Q: The target is a type II toxin-antitoxin system RelE/ParE family toxin from the Rhizobium/Agrobacterium group.

Target sequence: MKLRISPAAAAYIRAERAYLARLDKRAAASMIQQMRRTMEMLLQFPDAGKALEMPAGARRFSTAPYVLDYDVTDGILEILIIRHARQLDPNMVCDVEDSFEDD

Starting binder sequence: SAEELLQKAGKAVGEASSKMDDKDAAVLNNFFMAFLNNYKKMSIDQAKKLVSDYGGKVSPENLQYFLGNAQLLLDFLEEYKKQ

Backbone model:
């Protein structure tokens, strides 16, 4: 399956990166890694997003604080729109320990 | 097989999130991402802790959908560690 990022989604990522980098370079890097990992996951699990009624065939994957709308057509996964959702705040995310099996 | 369980879990995330409001769906999605990013280094007990931590953020009415998905991932991890 091939990944495509719409011009609107690409513009959002660039603007969000620039905004975050003015505040904290690590936050900008974390957002880029989050986007990359989410898109890689969706390529492996294209049905992980919830189905939307409009437009038909579109899906939504919410990963705080971002929402990604995408579709899969003819073997292409296209990220259509990315937006920030204020109601998906950081306390939805739990801390993950660095060295799980090395207790 | 472990691969079949993981593919089932990925499909089930989309189905479960469709039954939840956006906030609880995001909790499930963030849990799924955290699991995928770390499962190779997690013990079963650490995975159960991750389930408990994220499950605590899901509203009572949607907890059944979250836990159904979490069980698929725990089953996957059990099979993965047998290999």
């Amino acid at each position: 399956m091939k990944l495509r990022i719409s011009p609107a989604a690409a513009a959002y990522i660039r603007a969000e990166r620039a905004y975050l980098a003015r505040l904290d370079k690590r936050a900008a890097a974390s957002m880029i890694q989050q986007m990359r990992r989410t898109m890689e996951m969706l390529l492996q699990f294209p049905d992980a997003g919830k189905a939307l009624e409009m437009p038909a065939g579109a899906r939504r994957f919410s990963t705080a604080p971002y929402v990604l709308d995408y579709d899969v057509t003819d073997g292409i996964l296209e990220i259509l729109i990315i937006r920030h959702a204020r109601q998906l705040d950081p306390n939805m995310v739990c801390d993950v320990e660095d060295s799980f099996e090395d207790d | 097989s472990a691969e079949e369980l993981l593919q089932k879990a990925g499909k089930a995330v989309g189905e479960a999130s469709s039954k939840m409001d956006d906030k609880d769906a995001a909790v499930l999605n963030n849990f799924f991402m955290a699991f995928l990013n770390n499962y190779k280094k997690m013990s079963i007990d650490q995975a159960k802790k991750l389930v408990s931590d994220y499950g605590g953020k899901v509203s009572p009415e949607n907890l059944q959908y979250f836990l159904g998905n979490a069980q698929l991932l725990l089953d996957f991890l059990e099979e993965y560690k047998k290999q």

A: All structures and effects described here come from computational predictions, scored at the binding interface, rather than from measurements.

Q: What does the change N38H do in the binder's helix 2?

A: It scores level with the starting design, which remains the reference, meaning the best design so far. Asparagine rests against the target's F100, while histidine lies against V96 instead. Binder N30 picks up target V93 and binder N29 stops packing on target S62, so the contacts seem to be traded with no net benefit.

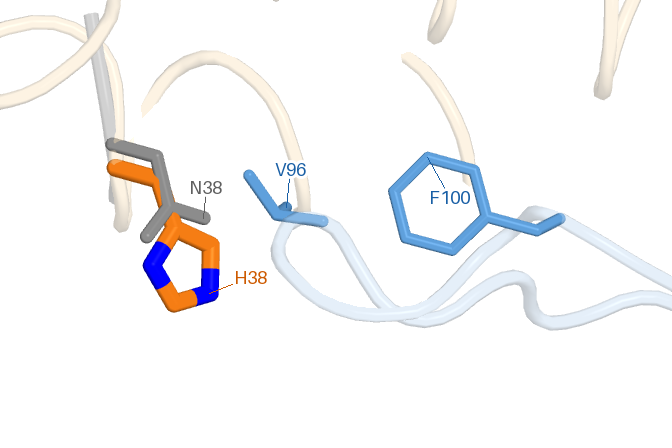
N38H near the target's V96 and F100, with the old side chain in gray, the new one in orange and target residues in blue. In every panel, a dashed line is a polar contact in that particular model; the text goes by what most predictions agree on, which may be fewer bonds.

Q: What about S18D+M20Q+K57P?

A: This variant scores far below the reference and has no reliable predicted pose. Binder S18 and M20 only graze the target around K50, whereas K57, in helix 3, hydrogen-bonds to the target's N91 backbone and lies against M92 and C94. Proline cannot make that bond and tends to break helices, making it a plausible but unproven cause.

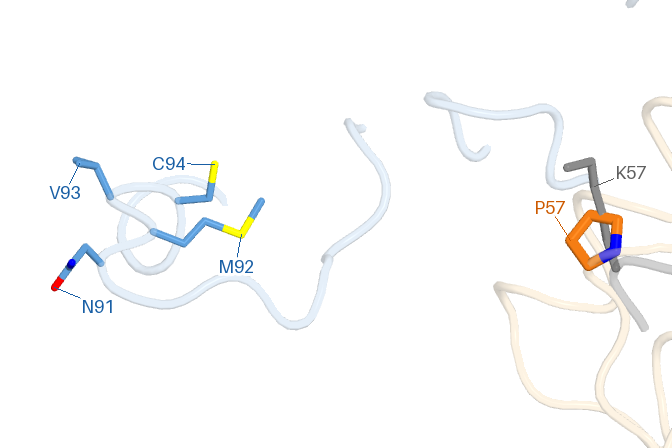
K57P with the target's N91, M92, V93 and C94.

Q: How does V13F+M20P+L36F fare?

A: It falls far below the reference, with no dependable placement on the target. In the reference, binder V13 touches target A48, and binder L36 sits against target M41 and F45. Larger rings may crowd these spots, or proline may distort the loop at position 20; the effects cannot be separated.

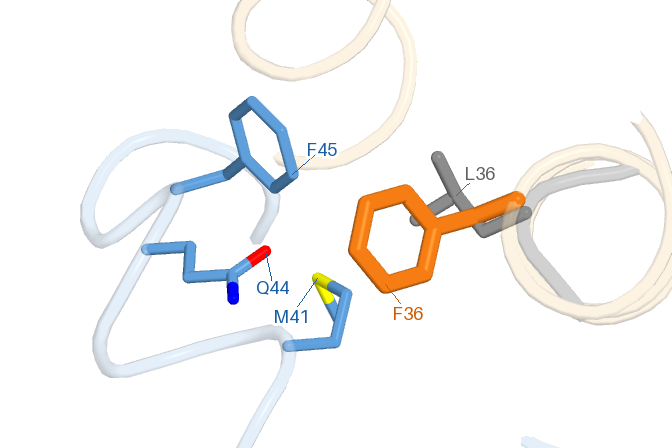
L36F with the target's M41, Q44 and F45, the variant laid onto the earlier design's pose.

Q: And N69P, in helix 4?

A: The score is essentially unchanged, so the reference stays. Neither residue holds a steady contact with the target. Binder K11 and D53 lose their contacts with target D47 and C94 at no evident cost, suggesting that these matter little.

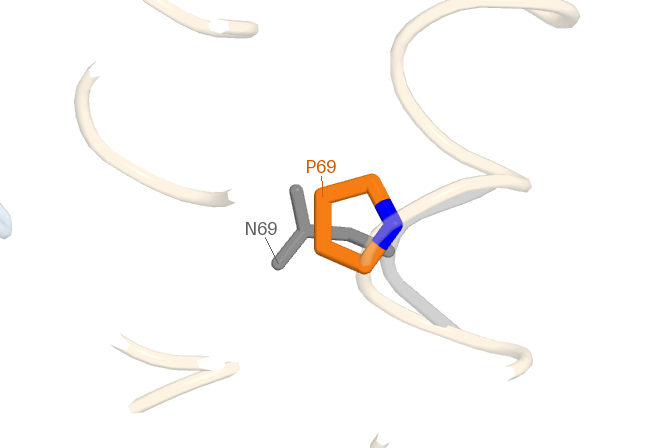
N69P, with no target residue close enough to be drawn.

Q: What happens with D22N+N38A?

A: The pair scores far below the reference, and no trustworthy pose emerges. Asparagine removes the charge behind binder D22's salt bridge to target K50, and alanine shortens the side chain that meets target F100. Since position 38 tolerates histidine, the lost charge is the likelier explanation, though neither change appears alone.

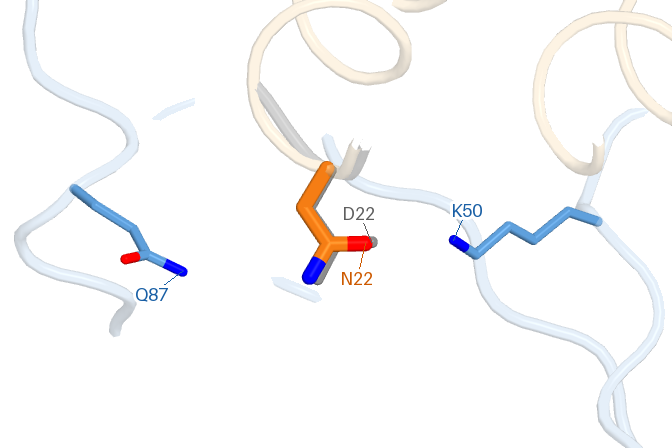
D22N with the target's K50 and Q87, the variant laid onto the earlier design's pose.

Q: What does S52D do in helix 3?

A: It scores above the reference and is carried forward. Neither serine nor aspartate has a steady target contact here. Elsewhere, binder K23 and V27 leave target M92, and binder L36 leaves target M41. The contacts do not explain the gain.

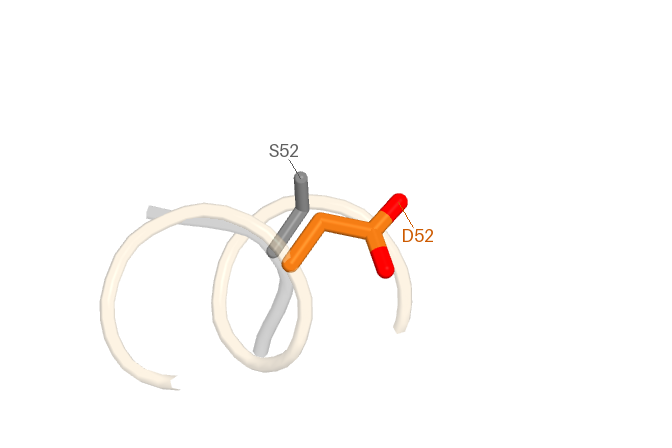
S52D, with no target residue close enough to be drawn.

Q: How about L6F, in helix 1?

A: That puts the design far below the new reference. Both leucine and phenylalanine lie against the target's F45, and contacts even return elsewhere, including binder K23 with target M92 and binder L36 with target M41. The rigid ring may fit less comfortably than leucine, but the contacts show no clear cause.

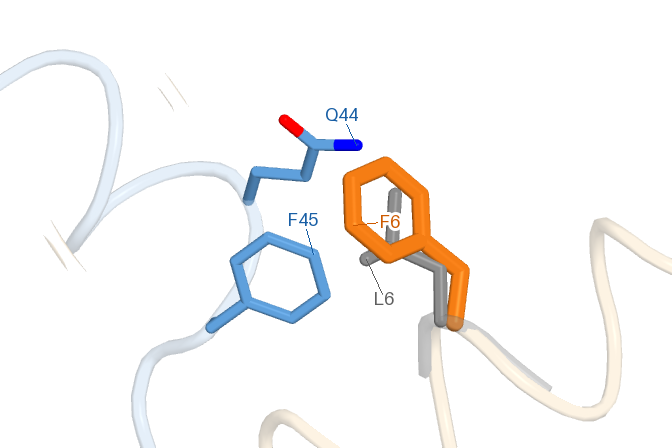
L6F with the target's Q44 and F45, the old binder laid onto the new pose.

Q: Where does D22S+A26S land?

A: Far below the reference. Binder S22 loses the salt bridge to target K50. Binder S26, replacing an alanine that just brushes target S62, hydrogen-bonds to the target's A64 backbone, but the pose shifts and binder N30 loses its own bond to that backbone. The result again fits a need for negative charge at position 22, although serine at 26 may contribute.

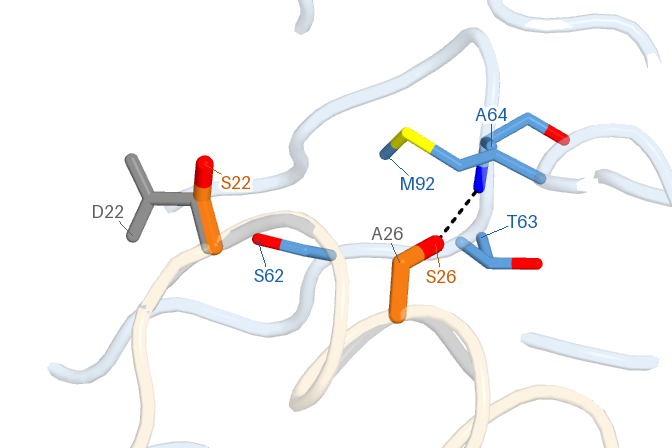
A26S and D22S with the target's S62, T63, A64 and M92, the old binder laid onto the new pose.

Q: What comes of N29Q+L36I, both in helix 2?

A: This variant scores above the reference and replaces it, with both changes kept. Binder N29 hydrogen-bonds to the target's S62 backbone; the longer glutamine reaches the backbone of both R60 and S62 while staying against F61. An amide suits an exposed strand edge because it can both donate and accept hydrogen bonds. Binder I36 meets target F45 as leucine does, and binder S17 gains contact with target K50. Glutamine looks like the main contributor, but it is not isolated.

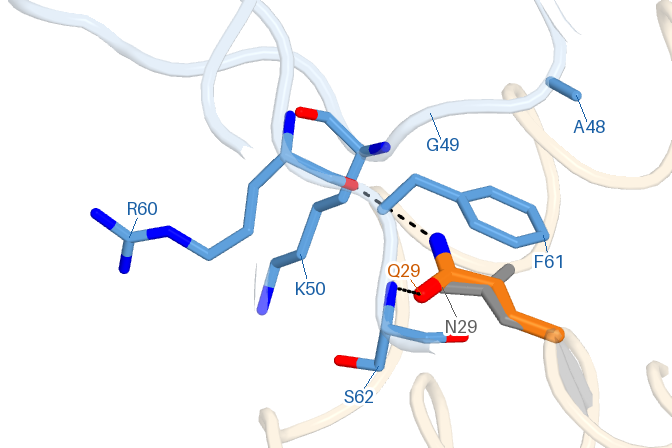
N29Q with the target's K50, R60, F61 and S62, the old binder laid onto the new pose.

Q: What is the effect of F32D?

A: The score drops far below the reference. Binder F32, in helix 2, nestles against the target's M41, F45 and F61, while aspartate only skims M41. Binder G14 also loses its backbone hydrogen bond to target A48. A short, charged side chain probably leaves this hydrophobic patch uncovered and is costly to shield from water.

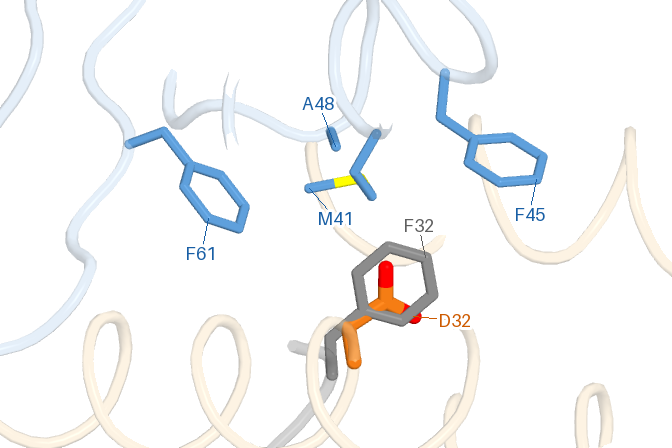
F32D with the target's M41, F45, A48 and F61.

Q: And A25L, earlier in that helix?

A: It comes in far below the reference. Alanine hardly reaches target K50, and leucine presses against it. Meanwhile binder G14, S18 and M20 lose their hydrogen bonds to target A48, A51 and K50, respectively. The added bulk seems to push helix 1 and the following loop away from the target.

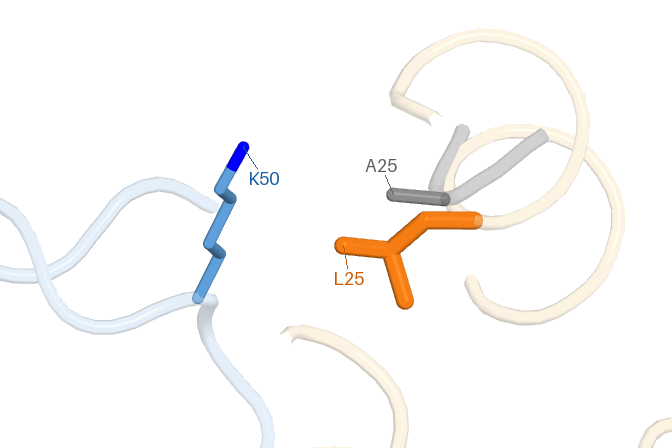
A25L with the target's K50.

Q: What does M33L do?

A: It scores on a par with the reference, so methionine stays. Binder M33 spans the target's R37, T38, M41 and F61, and leucine keeps all but R37. Nearby, binder F32 trades target F61 for A48, and binder I36 gains target M41. Either hydrophobic side chain appears able to fill this spot.

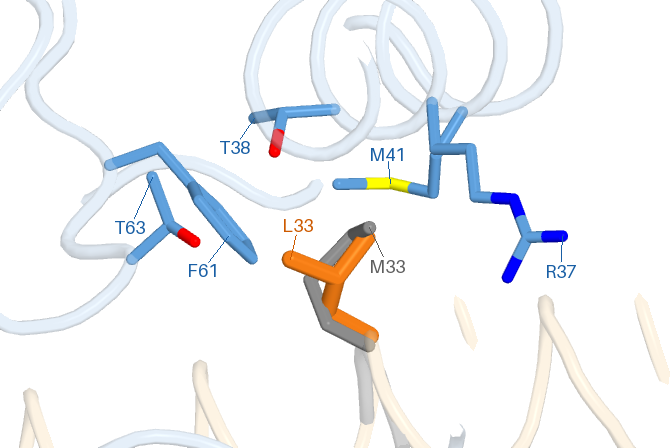
M33L with the target's R37, T38, M41, F61 and T63.

Q: How does I36L+K41Y+N69S compare?

A: It scores above the reference, and all three changes carry forward. Binder position 36 returns to leucine, still against target F45, while positions 41 and 69 have no steady target contact before or after. Binder D22 gains a salt bridge to target R60, and binder G14 loses its backbone bond to target A48. The new bridge may help, but no single change can be credited.

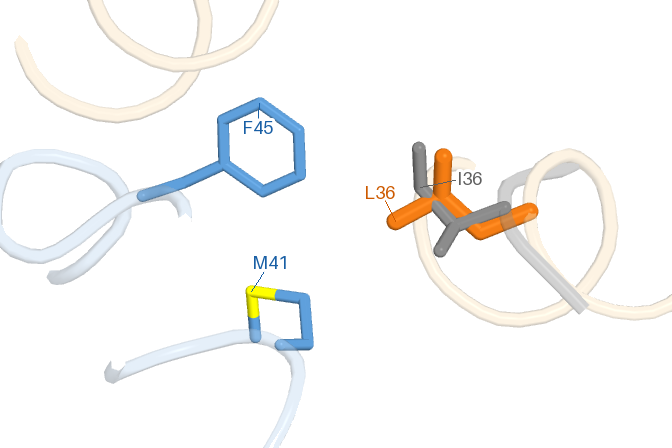
I36L with the target's M41 and F45.

Q: What about A26G+F32M?

A: The result is below the reference. Like alanine, glycine at binder position 26 only brushes target S62. Binder M32 keeps the target's M41, F45 and A48 but loses the F61 contact that phenylalanine makes. That thinner coverage could be responsible, as could glycine's tendency to loosen a helix.

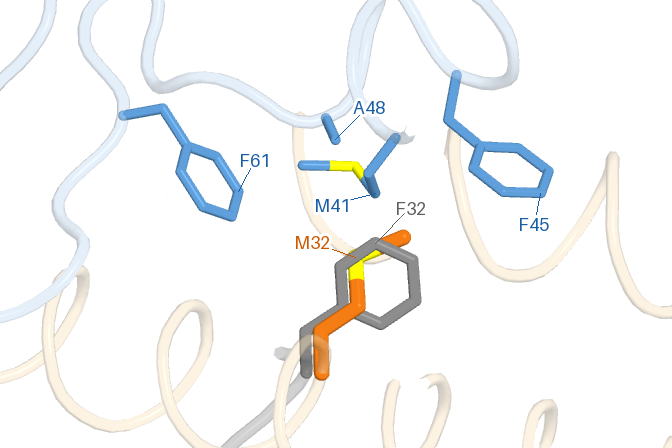
F32M with the target's M41, F45, A48 and F61.

Q: How does K11R+D21E+Q29R turn out?

A: It scores far below the reference, and its pose is uncertain. Binder K11 and D21 only graze target D47 and K50, and their replacements keep the same charges. Q29R is more drastic, replacing the amide bonded to the target's R60 and S62 backbone with a long, positive side chain near K50 and R60. It is the likeliest cause, though not a proven one.

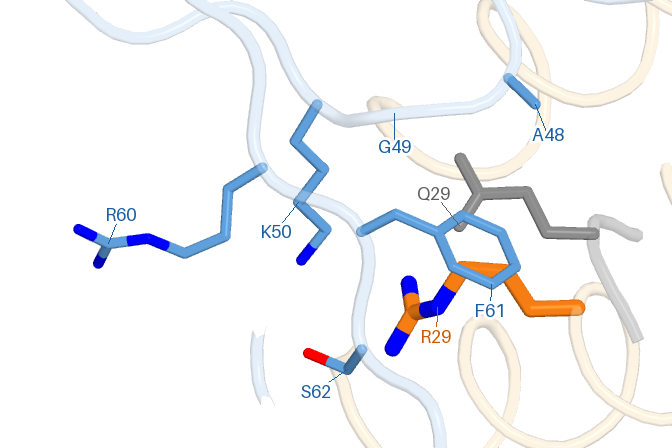
Q29R with the target's K50, R60, F61 and S62.

Q: And S17Y+F32W+L36Y?

A: This also scores far below the reference, without a credible pose. Each change enlarges a binder residue already touching the target: S17 at K50, F32 at the hydrophobic patch, and L36 at F45. Crowding is a reasonable guess, but it cannot be pinned on one position.

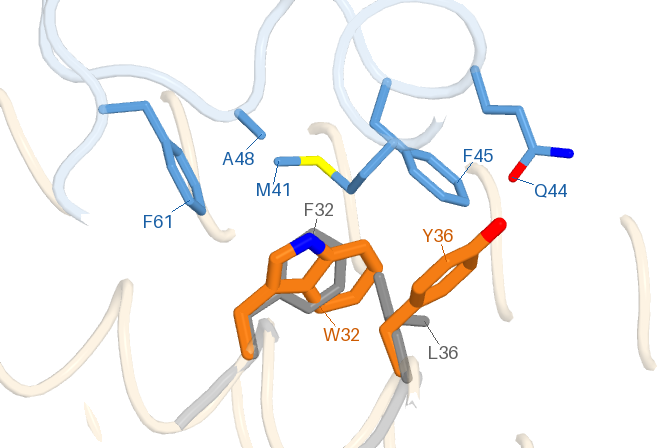
F32W and L36Y with the target's M41, Q44, F45, A48 and F61, the variant laid onto the earlier design's pose.

Q: What happens with K11A+V13F, in helix 1?

A: Its score sits far below the reference. Before and after, binder position 11 makes only glancing contact with target D47, as does position 13 with target A48, so the contacts leave the drop unexplained. Both variants containing V13F do badly, but neither has it alone.

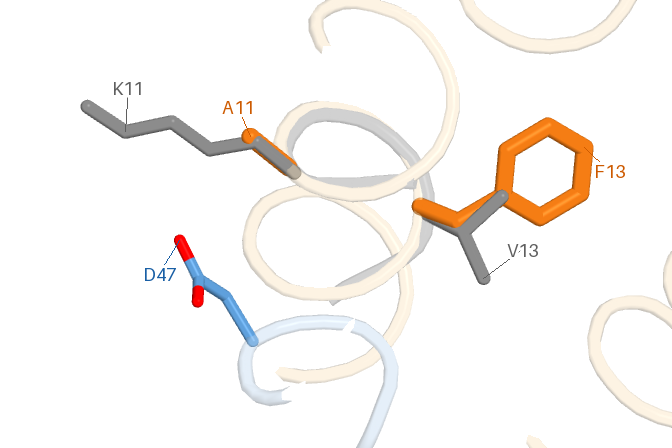
V13F and K11A with the target's D47, the old binder laid onto the new pose.

Q: What does Q29L do?

A: It takes the score far below the reference. Leucine lies against the target's F61 and S62, but its side chain cannot make glutamine's hydrogen bonds to the R60 and S62 backbone. Binder D22 also loses its bridge to target R60, and new backbone bonds from binder G14 and S17 do not compensate. This suggests that the strand edge needs a hydrogen-bonding partner as well as packing.

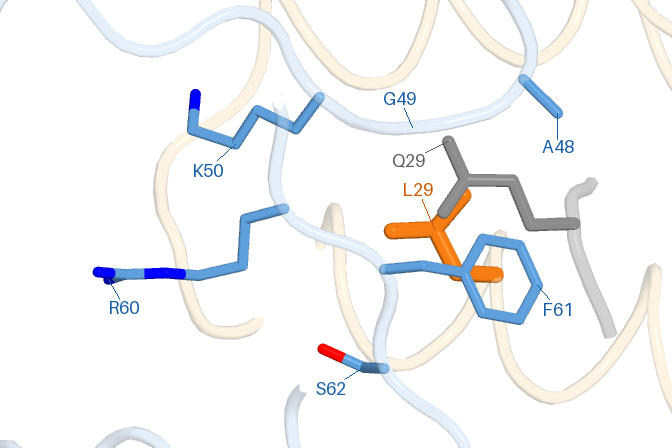
Q29L with the target's K50, R60, F61 and S62.

Q: How does A26L fare?

A: It scores far below the reference. Leucine sits firmly against target S62, which alanine hardly reaches, but binder D22 loses its salt bridge to target R60. As at position 25, extra bulk seems to gain a local contact while disturbing a more useful polar one.

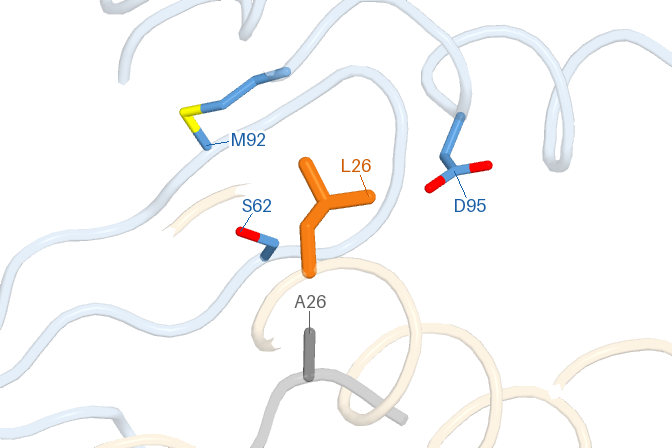
A26L with the target's S62, M92 and D95.

Q: Which design is best overall?

A: The reference that emerges from I36L+K41Y+N69S. It differs from the start by N29Q+K41Y+S52D+N69S, scores far above it, and has a confidently predicted interface.

Final binder sequence: SAEELLQKAGKAVGEASSKMDDKDAAVLQNFFMAFLNNYKYMSIDQAKKLVDDYGGKVSPENLQYFLGSAQLLLDFLEEYKKQ

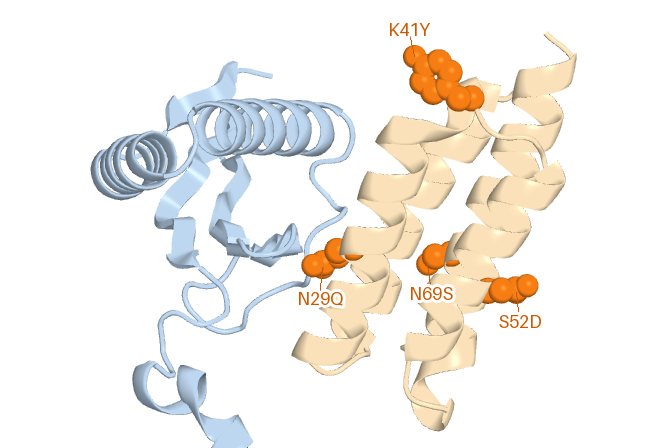
The whole final complex, with the target in pale blue, the binder in pale orange and side chains that differ from the start as orange spheres.

Q: What does this target want from a binder?

A: The predictions favor hydrophobic side chains of the right size over the target's M41, F45 and F61: phenylalanine at binder position 32, methionine or leucine at 33, leucine or isoleucine at 36, and leucine at 6.

Beside that patch, they favor glutamine at binder position 29, bonded to the target's R60 and S62 backbone, and aspartate at 22, paired with target K50 and R60. Binder S18, M20, N30 and N37 add hydrogen bonds to target A51, K50, A64 and R37, respectively. Alanine suits binder positions 25 and 26, where room seems limited. Aspartate at 52 is also favored, for reasons the contacts do not reveal.

The predictions argue against negative charge at binder position 32, phenylalanine at 6, and leucine at 25, 26 or 29. Less certainly, since these changes come only in combinations, they discourage removing the charge at 22, placing larger aromatics at 13, 17, 32 or 36, and putting proline at 20 or 57.